The target was translation initiation factor IF-2 from Nostocales, possibly a single domain of it: MGFADLSIAEIATDYSVPVEKVLSLCDKLLIAYKNPKTRLALEDAKAIISQILSERQPEGTNNSVGETEVT

The starting nanobody, numbered sequentially along the chain, was: QVQLQESGGGLVQAGGSLRLSCTTSGFTSSSGISSWFRQAPGEEREFVGAINSYGTVTDYADSVKGRFTISRDNAKNTFYLQMNSLKTEDTAVYYCAKLLRGSRYYSESAYDYWGQGTQVTVSS

In silico complex, binder last:
Amino acid sequence: MGFADLSIAEIATDYSVPVEKVLSLCDKLLIAYKNPKTRLALEDAKAIISQILSERQPEGTNNSVGETEVT
Amino acid sequence: QVQLQESGGGLVQAGGSLRLSCTTSGFTSSSGISSWFRQAPGEEREFVGAINSYGTVTDYADSVKGRFTISRDNAKNTFYLQMNSLKTEDTAVYYCAKLLRGSRYYSESAYDYWGQGTQVTVSS
């Protein structure tokens, strides 16, 4: 239960994505928000985070050491 | 005071079209998910469709897909339900509603604000 009441902005920071990306995911998932400070229910936050992580590893990356990412 | 008001209901022949409007007063209208529900006599209020705050994503009940379209005009604080190819089964009181936070847009119990309803009657 580590994600209850996370804001859109906090998710963006925690997962190193632009706020606009998180807002776009809310739009696509029909998750209502008012602004980046809107806090999301746990279920909604998990859905967004799952989508972010899925887009980083779409096809079974090796999961090698964390410092191998290109950025 | 936040209020939603439906308009555009009436009597229409089967196969016809009707456009409902929902006008918001008392707050900036672009927030949240805007939705339509309907209730026939003796039935529970059922989901018809929803649109996100920017008008870019919609979802519809299976019974109305391909016939009904939700749209919005945020400059006018108004969103719409265009109903085409109407059937007698579409006869109901239609309600607009707003969900300010979350994703439970299919569930009437999740909604924060409701209109008073407008009657749509489809005659054969």

The structures here were modelled, so every effect on binding is a prediction and none was measured.

With the starting nanobody as the template, V57H kept predicted affinity at baseline. Val57, in the binder's CDR2, lay against target Leu30, and histidine held that contact while also reaching target Lys28. There seemed to be room for a larger, more polar side chain but no reward for it, so valine stayed.

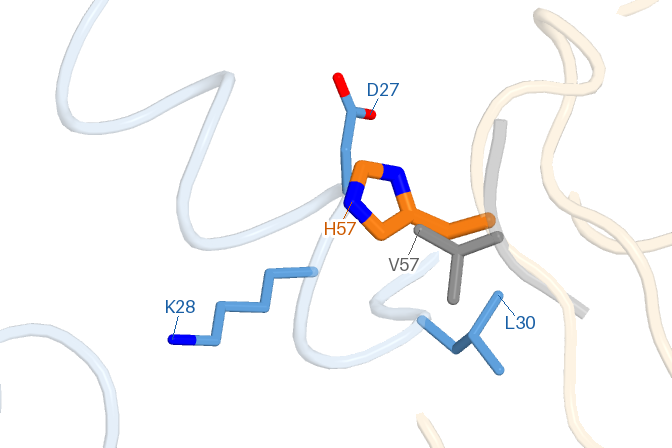
V57H, with the old side chain in gray, the new one in orange and target Asp27, Lys28 and Leu30 in blue. In every panel, a dashed line is a polar contact in that particular model; the text counts only contacts that most of the models share.

The verdict on S53M+R101D+G102D was that predicted binding deteriorated. In CDR3, Arg101 had formed a salt bridge with target Asp5, leaned on Thr38 and hydrogen-bonded to the Arg39 backbone, while the binder's Gly102 paired backbone to backbone with target Ala32. Ser53 in CDR2 had no consistent partner. The mutant could not be placed reliably on the target. I suspect the charge reversal and the loss of glycine's flexibility, though the replacements were not tested apart.

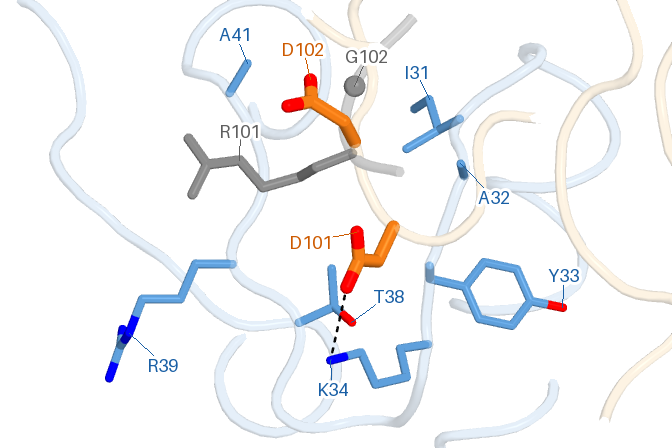
R101D and G102D near target Ala32, Thr38 and Arg39.

Where L100I was made, computed affinity was preserved. Leu100 in CDR3 only grazed target Ala32 and Tyr33, and isoleucine did the same while brushing Lys34 as well. Moving the branch point of so loosely engaged a side chain apparently mattered little, and the template kept its leucine.

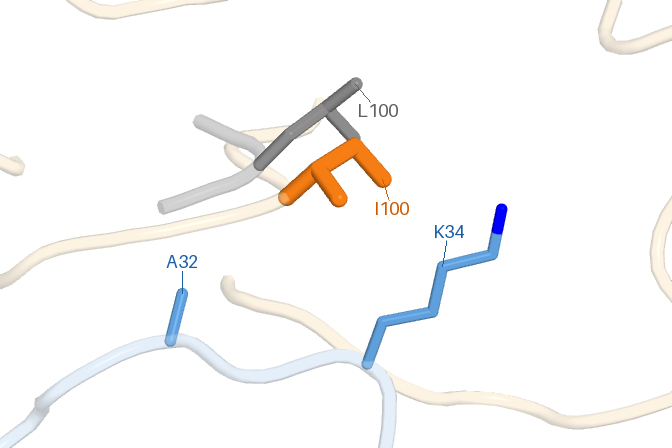
L100I beside target Ala32 and Lys34.

S31Q left the nanobody an equally good binder in the model. Serine and glutamine at this CDR1 position both skimmed target Tyr33 and Lys34. The binder's neighbouring Gly32 gained a main-chain hydrogen bond with target Tyr33, but this brought no clear advantage and the replacement was not kept.

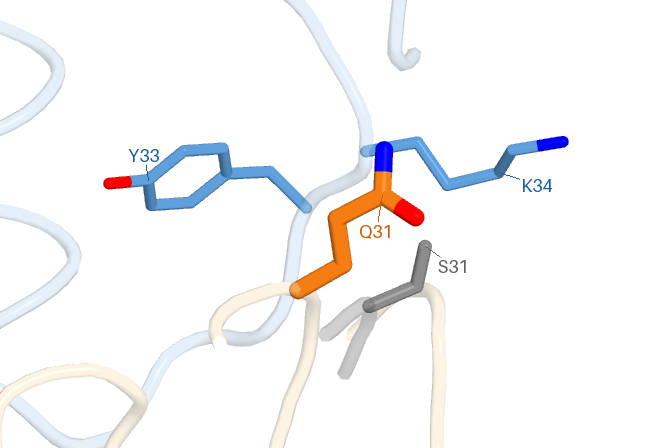
S31Q beside target Tyr33 and Lys34.

Relative to the template, I51Q kept expected affinity level. Ile51 in CDR2 made only glancing contact with target Leu30, as did the glutamine, and the binder's Val57 now settled against target Lys28. Position 51 appeared too peripheral for the change in polarity to register, and the template was unchanged.

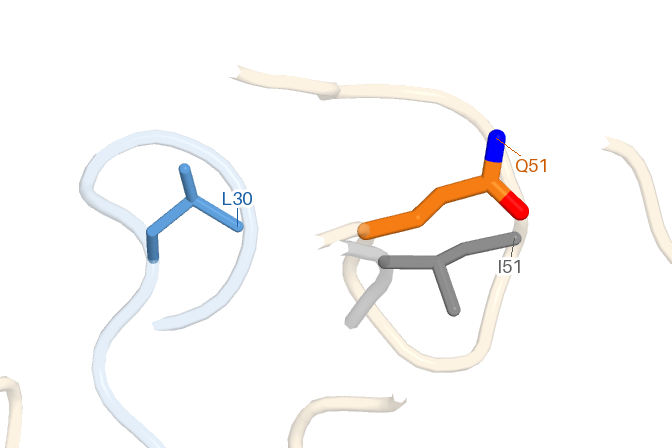
I51Q near target Leu30.

For Y105D, the prediction was that binding deteriorated. The ring of Tyr105 in CDR3 had rested on target Leu30, and with aspartate there was no dependable model of the complex. A short, charged side chain is a poor partner for leucine, so the likely costs were lost hydrophobic contact and a carboxylate partly cut off from water.

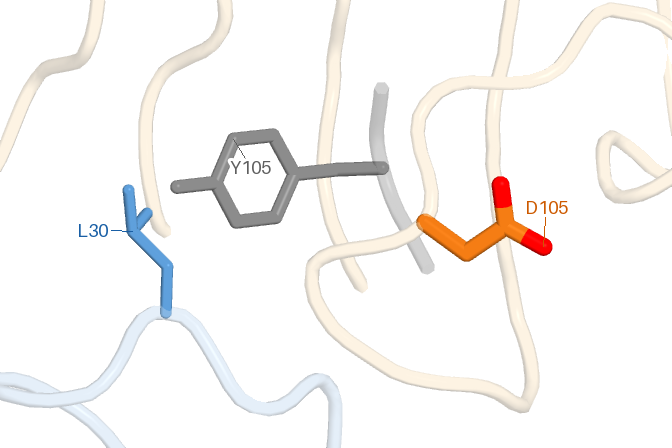
Y105D, laid onto the template's pose, with target Leu30.

With I33P+L100A+S103N in place, modelled affinity fell. Ile33 in CDR1 had spanned target Leu30, Ile31 and Ala32, and Ser103 in CDR3 had sat against target Ile31 while hydrogen-bonding to Asp44 through both side chain and backbone. The binder's Leu100 had been only lightly involved. No convincing binding mode emerged. Proline may have distorted CDR1, or asparagine may have spoiled the geometry at target Asp44, but the blame could not be divided.

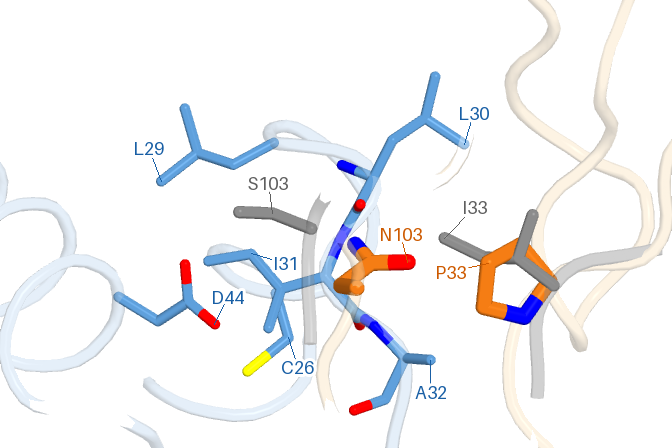
S103N and I33P, laid onto the template's pose, near target Leu30, Ile31, Ala32 and Asp44.

I33V gave a binder predicted to be as good as the template. The shorter side chain kept target Leu30 and Ala32 but lost Ile31. Elsewhere, binder Val57 met target Lys28, and binder Leu100 gained a main-chain hydrogen bond with target Tyr33. A smaller branched hydrophobic residue seemed adequate, perhaps helped by those adjustments, but isoleucine was retained.

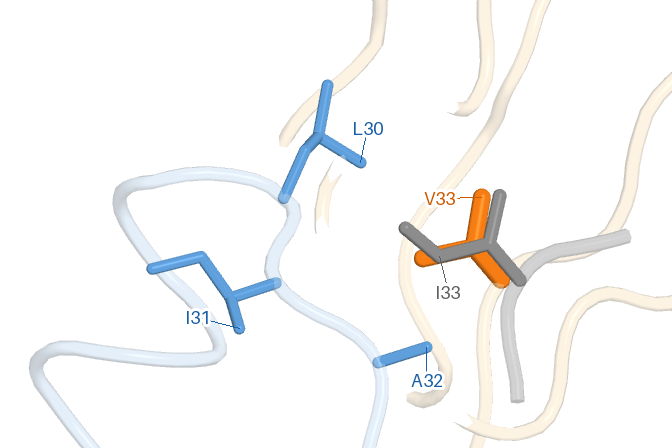
I33V against target Leu30, Ile31 and Ala32.

Compared with the template, S53K held computed affinity at baseline. Where the CDR2 serine had made no lasting contact, lysine just reached target Asp27 and Tyr33. One might have expected a salt bridge to the aspartate, but none appeared, possibly because the flexible lysine was as well off in solvent. It was not carried forward.

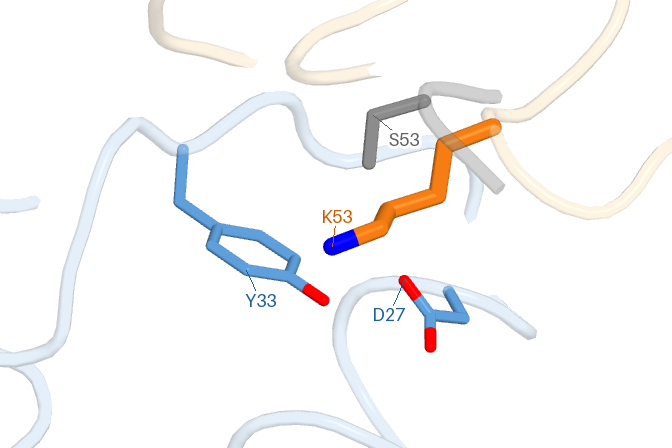
S53K near target Asp27 and Tyr33.

The result for I33R was that predicted binding deteriorated sharply. The binder's isoleucine had covered the nonpolar stretch of target Leu30, Ile31 and Ala32, and the arginine mutant found no well-defined position on the target. Since valine had been tolerated, I read this as a site for compact hydrophobic side chains, with little room or compensation for a long, charged one.

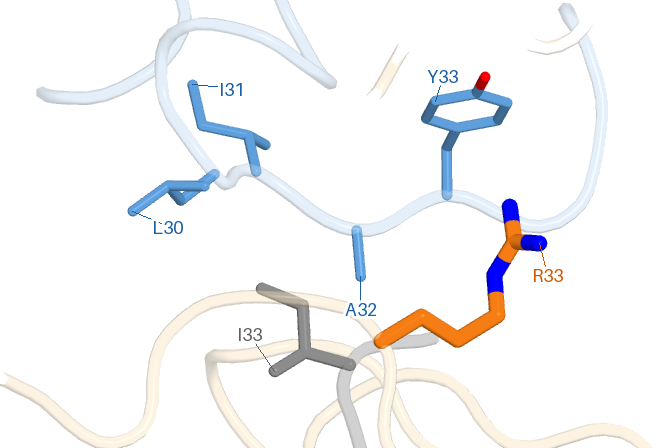
I33R with target Leu30, Ile31, Ala32 and Tyr33.

Where T58N was made, expected affinity dropped steeply. Thr58 in CDR2 had scarcely met target Leu30, yet the mutant's placement became unreliable. The contacts did not explain a loss of this size. Threonine suits β-strands better than asparagine does, so it may have supported the local fold, but that is a guess.

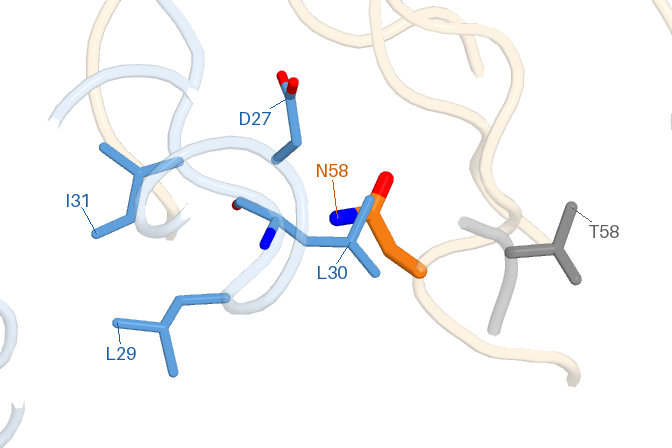
T58N, laid onto the template's pose, near target Asp27, Leu29, Leu30 and Ile31.

Y105L made the nanobody a stronger binder in the model and became the new template. Leucine lay against target Leu30, as tyrosine had, while binder Val57 gained contact with target Lys28 and binder Leu100 with target Lys34. Unlike the earlier aspartate, leucine shortened the side chain while keeping it nonpolar. It may have fitted the target's leucine more neatly than the ring did and let the other loops settle.

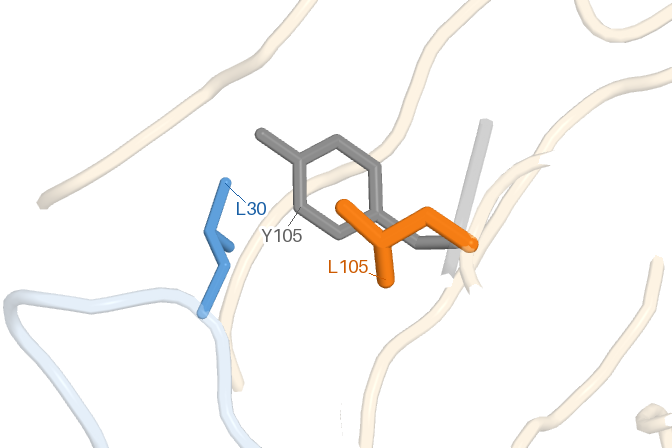
Y105L against target Leu30.

Against this new template, V57I+L99A+R101Y lowered predicted affinity greatly. Binder Val57 had been touching target Lys28 and Leu30, while in CDR3 Leu99 rested on target Ala32 and Arg101 on target Thr38. The mutant gave no trustworthy complex. Trimming the leucine and exchanging arginine for a rigid ring looked more disruptive than slightly enlarging the valine, although none of the three was tested alone.

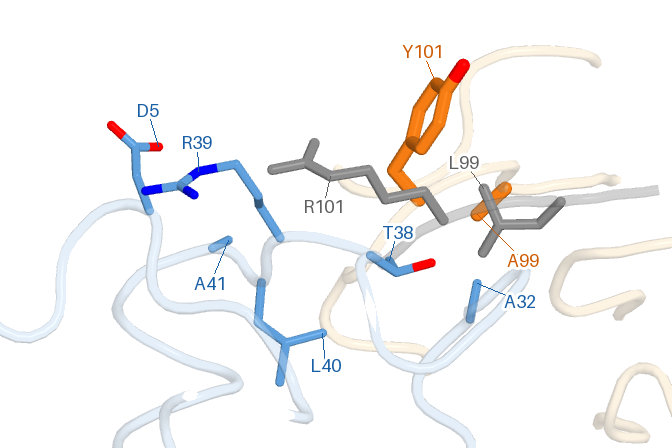
R101Y and L99A near target Asp5, Ala32, Thr38 and Arg39.

For V57T, modelled binding held steady. Threonine has nearly the shape of valine, and it kept the contacts with target Lys28 and Leu30 while adding a hydrogen bond to the backbone of target Asp27. That bond may only have repaid the cost of taking the hydroxyl out of water. The template kept valine.

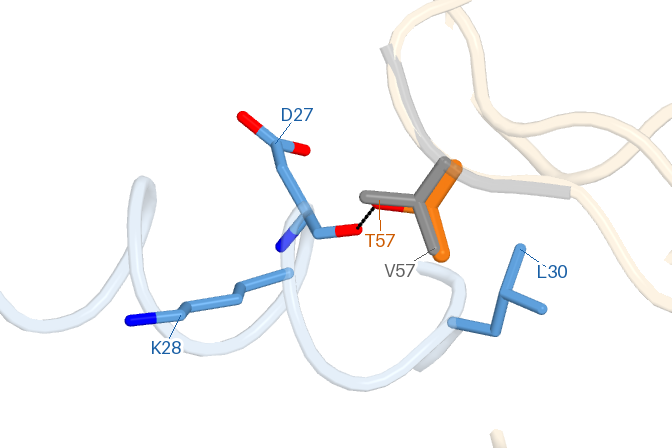
V57T beside target Asp27, Lys28 and Leu30.

With Y54S, computed affinity climbed, and the replacement joined Y105L in the template. Tyr54 in CDR2 had pressed against target Asp27, whereas serine only brushed it, and binder Gly32 gained a main-chain hydrogen bond with target Tyr33. That bond had appeared with S31Q to no benefit, so I would look first to the removal of a bulky ring from beside a carboxylate, which may have eased crowding or improved hydration.

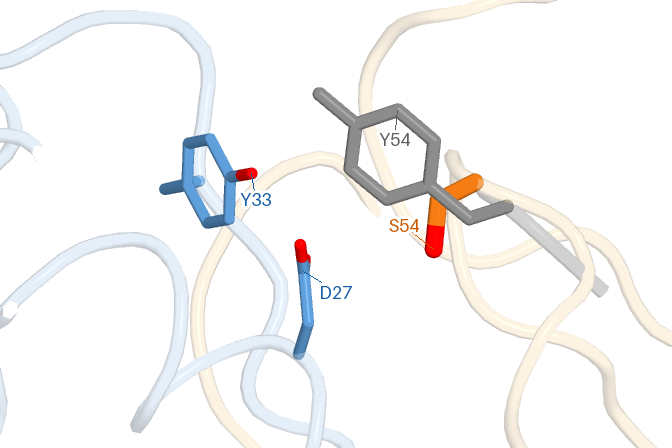
Y54S near target Asp27 and Tyr33.

N52Y+S54D+S103L left a binder predicted to be much weaker. Asn52 in CDR2 had hydrogen-bonded to the backbone of target Asp27, with binder Ser54 close by, and binder Ser103 had engaged target Ile31 and Asp44. The mutant had no clear docking position. Each replacement offered a plausible cause: added bulk at 52, a negative charge beside target Asp27, and the loss of the hydroxyl that bonded to target Asp44.

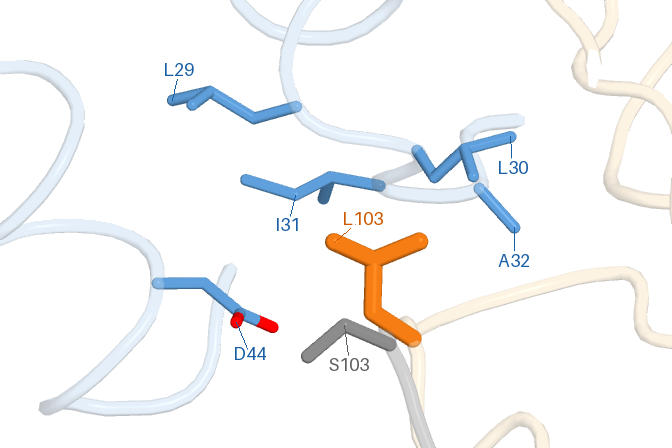
S103L, laid onto the template's pose, near target Leu30, Ile31, Ala32 and Asp44.

Relative to the template, S31V+N52V+V57T raised predicted affinity, and all three replacements were carried forward. Binder Ser31 had only skimmed target Tyr33, whereas valine lay against target Lys34. Binder Val52 gave up the asparagine's hydrogen bond to the target Asp27 backbone and nestled against Asp27 and Leu30. Binder Thr57 now bonded to that backbone, keeping target Leu30 but losing Lys28. In addition, binder Ser54 gained a hydrogen bond to target Asp27, and binder Asp59 came against target Leu30. Since V57T alone had been neutral, the threonine may have taken over the polar role and freed position 52 for hydrophobic contact, though the gain could also have come from Val31.

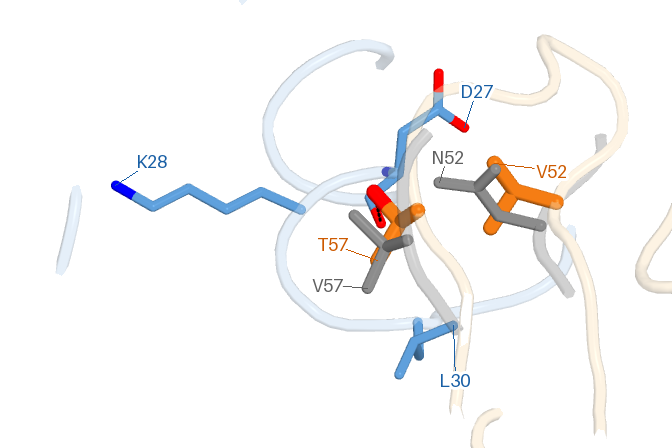
V57T and N52V with target Asp27, Lys28 and Leu30.

The verdict on S103D was that expected binding deteriorated severely. The binder's serine had fitted against target Ile31 and hydrogen-bonded to target Asp44, and with aspartate the complex could not be modelled with any assurance. The replacement removed a hydrogen-bond donor and would have set one carboxylate against another, so repulsion was the natural inference.

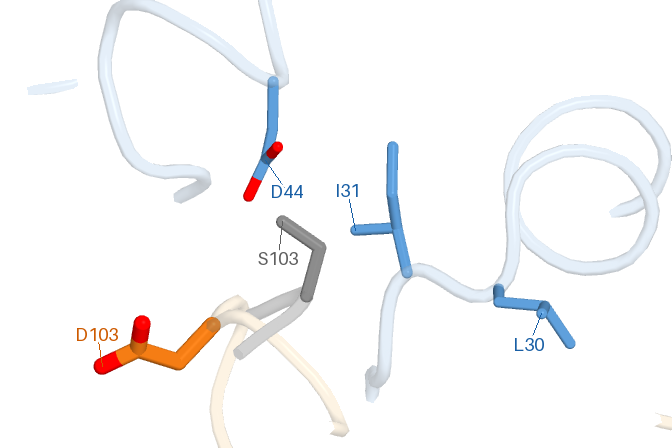
S103D near target Leu30, Ile31 and Asp44.

Where L105M was made, modelled affinity plunged. Binder Leu105 had been seated on target Leu30, and the methionine mutant adopted no reliable binding mode. Hydrophobicity alone was evidently not enough. Methionine is more flexible than either leucine or tyrosine and may have offered a less defined surface, but the contacts did not account for so large a loss.

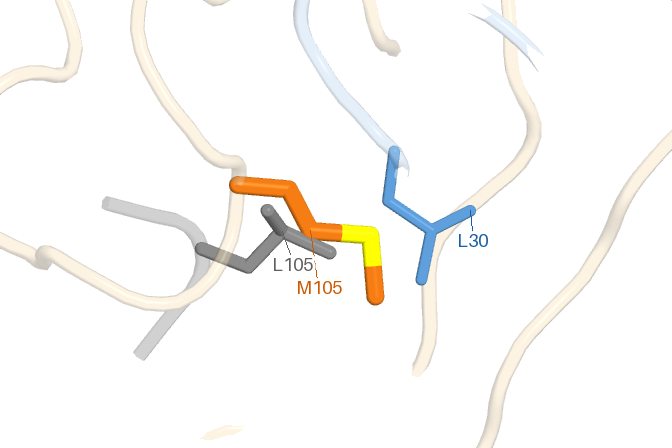
L105M beside target Leu30.

The best design overall carried S31V+N52V+Y54S+V57T+Y105L and was predicted to bind far better than the starting nanobody, with moderate confidence in its modelled interface. Its sequence was: QVQLQESGGGLVQAGGSLRLSCTTSGFTSSVGISSWFRQAPGEEREFVGAIVSSGTTTDYADSVKGRFTISRDNAKNTFYLQMNSLKTEDTAVYYCAKLLRGSRLYSESAYDYWGQGTQVTVSS

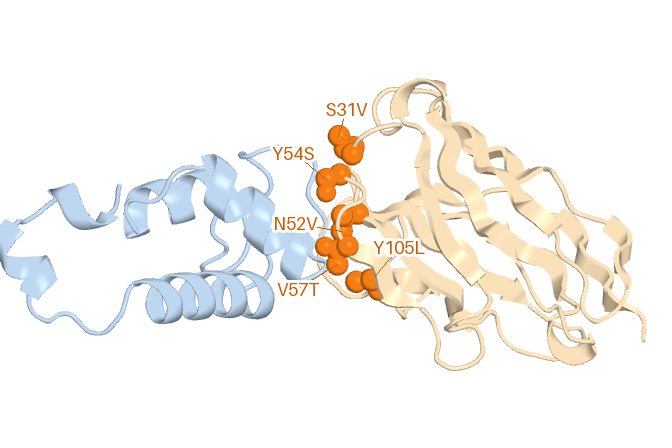
The whole final complex, with the target in pale blue, the binder in pale orange and the side chains that differ from the start as orange spheres.

The predictions favored a binder that covered the target's Leu30, Ile31 and Ala32 with compact nonpolar side chains. On the binder, that meant isoleucine or valine at 33 and leucine at 105, with Leu99 resting on target Ala32. Main-chain hydrogen bonds held the same target loop, from binder Gly32 and Leu100 to target Tyr33 and from binder Gly102 to target Ala32, while binder Arg101 reached target Thr38 and Arg39. Near the target's acidic residues, small hydroxyl side chains were favored, with binder Ser103 facing Asp44 and binder Ser54 facing Asp27. The binder's Val31, Val52 and Thr57 were favored as a set, whereas the single replacements tried at 51, 53 and 100 made little difference.

The predictions argued against a charge facing the nonpolar patch, as with arginine at binder position 33 or aspartate at 105, and against an acid at 103 opposite target Asp44. They also disfavored methionine at 105 and asparagine at 58, so even conservative-looking replacements at those binder positions deserve caution.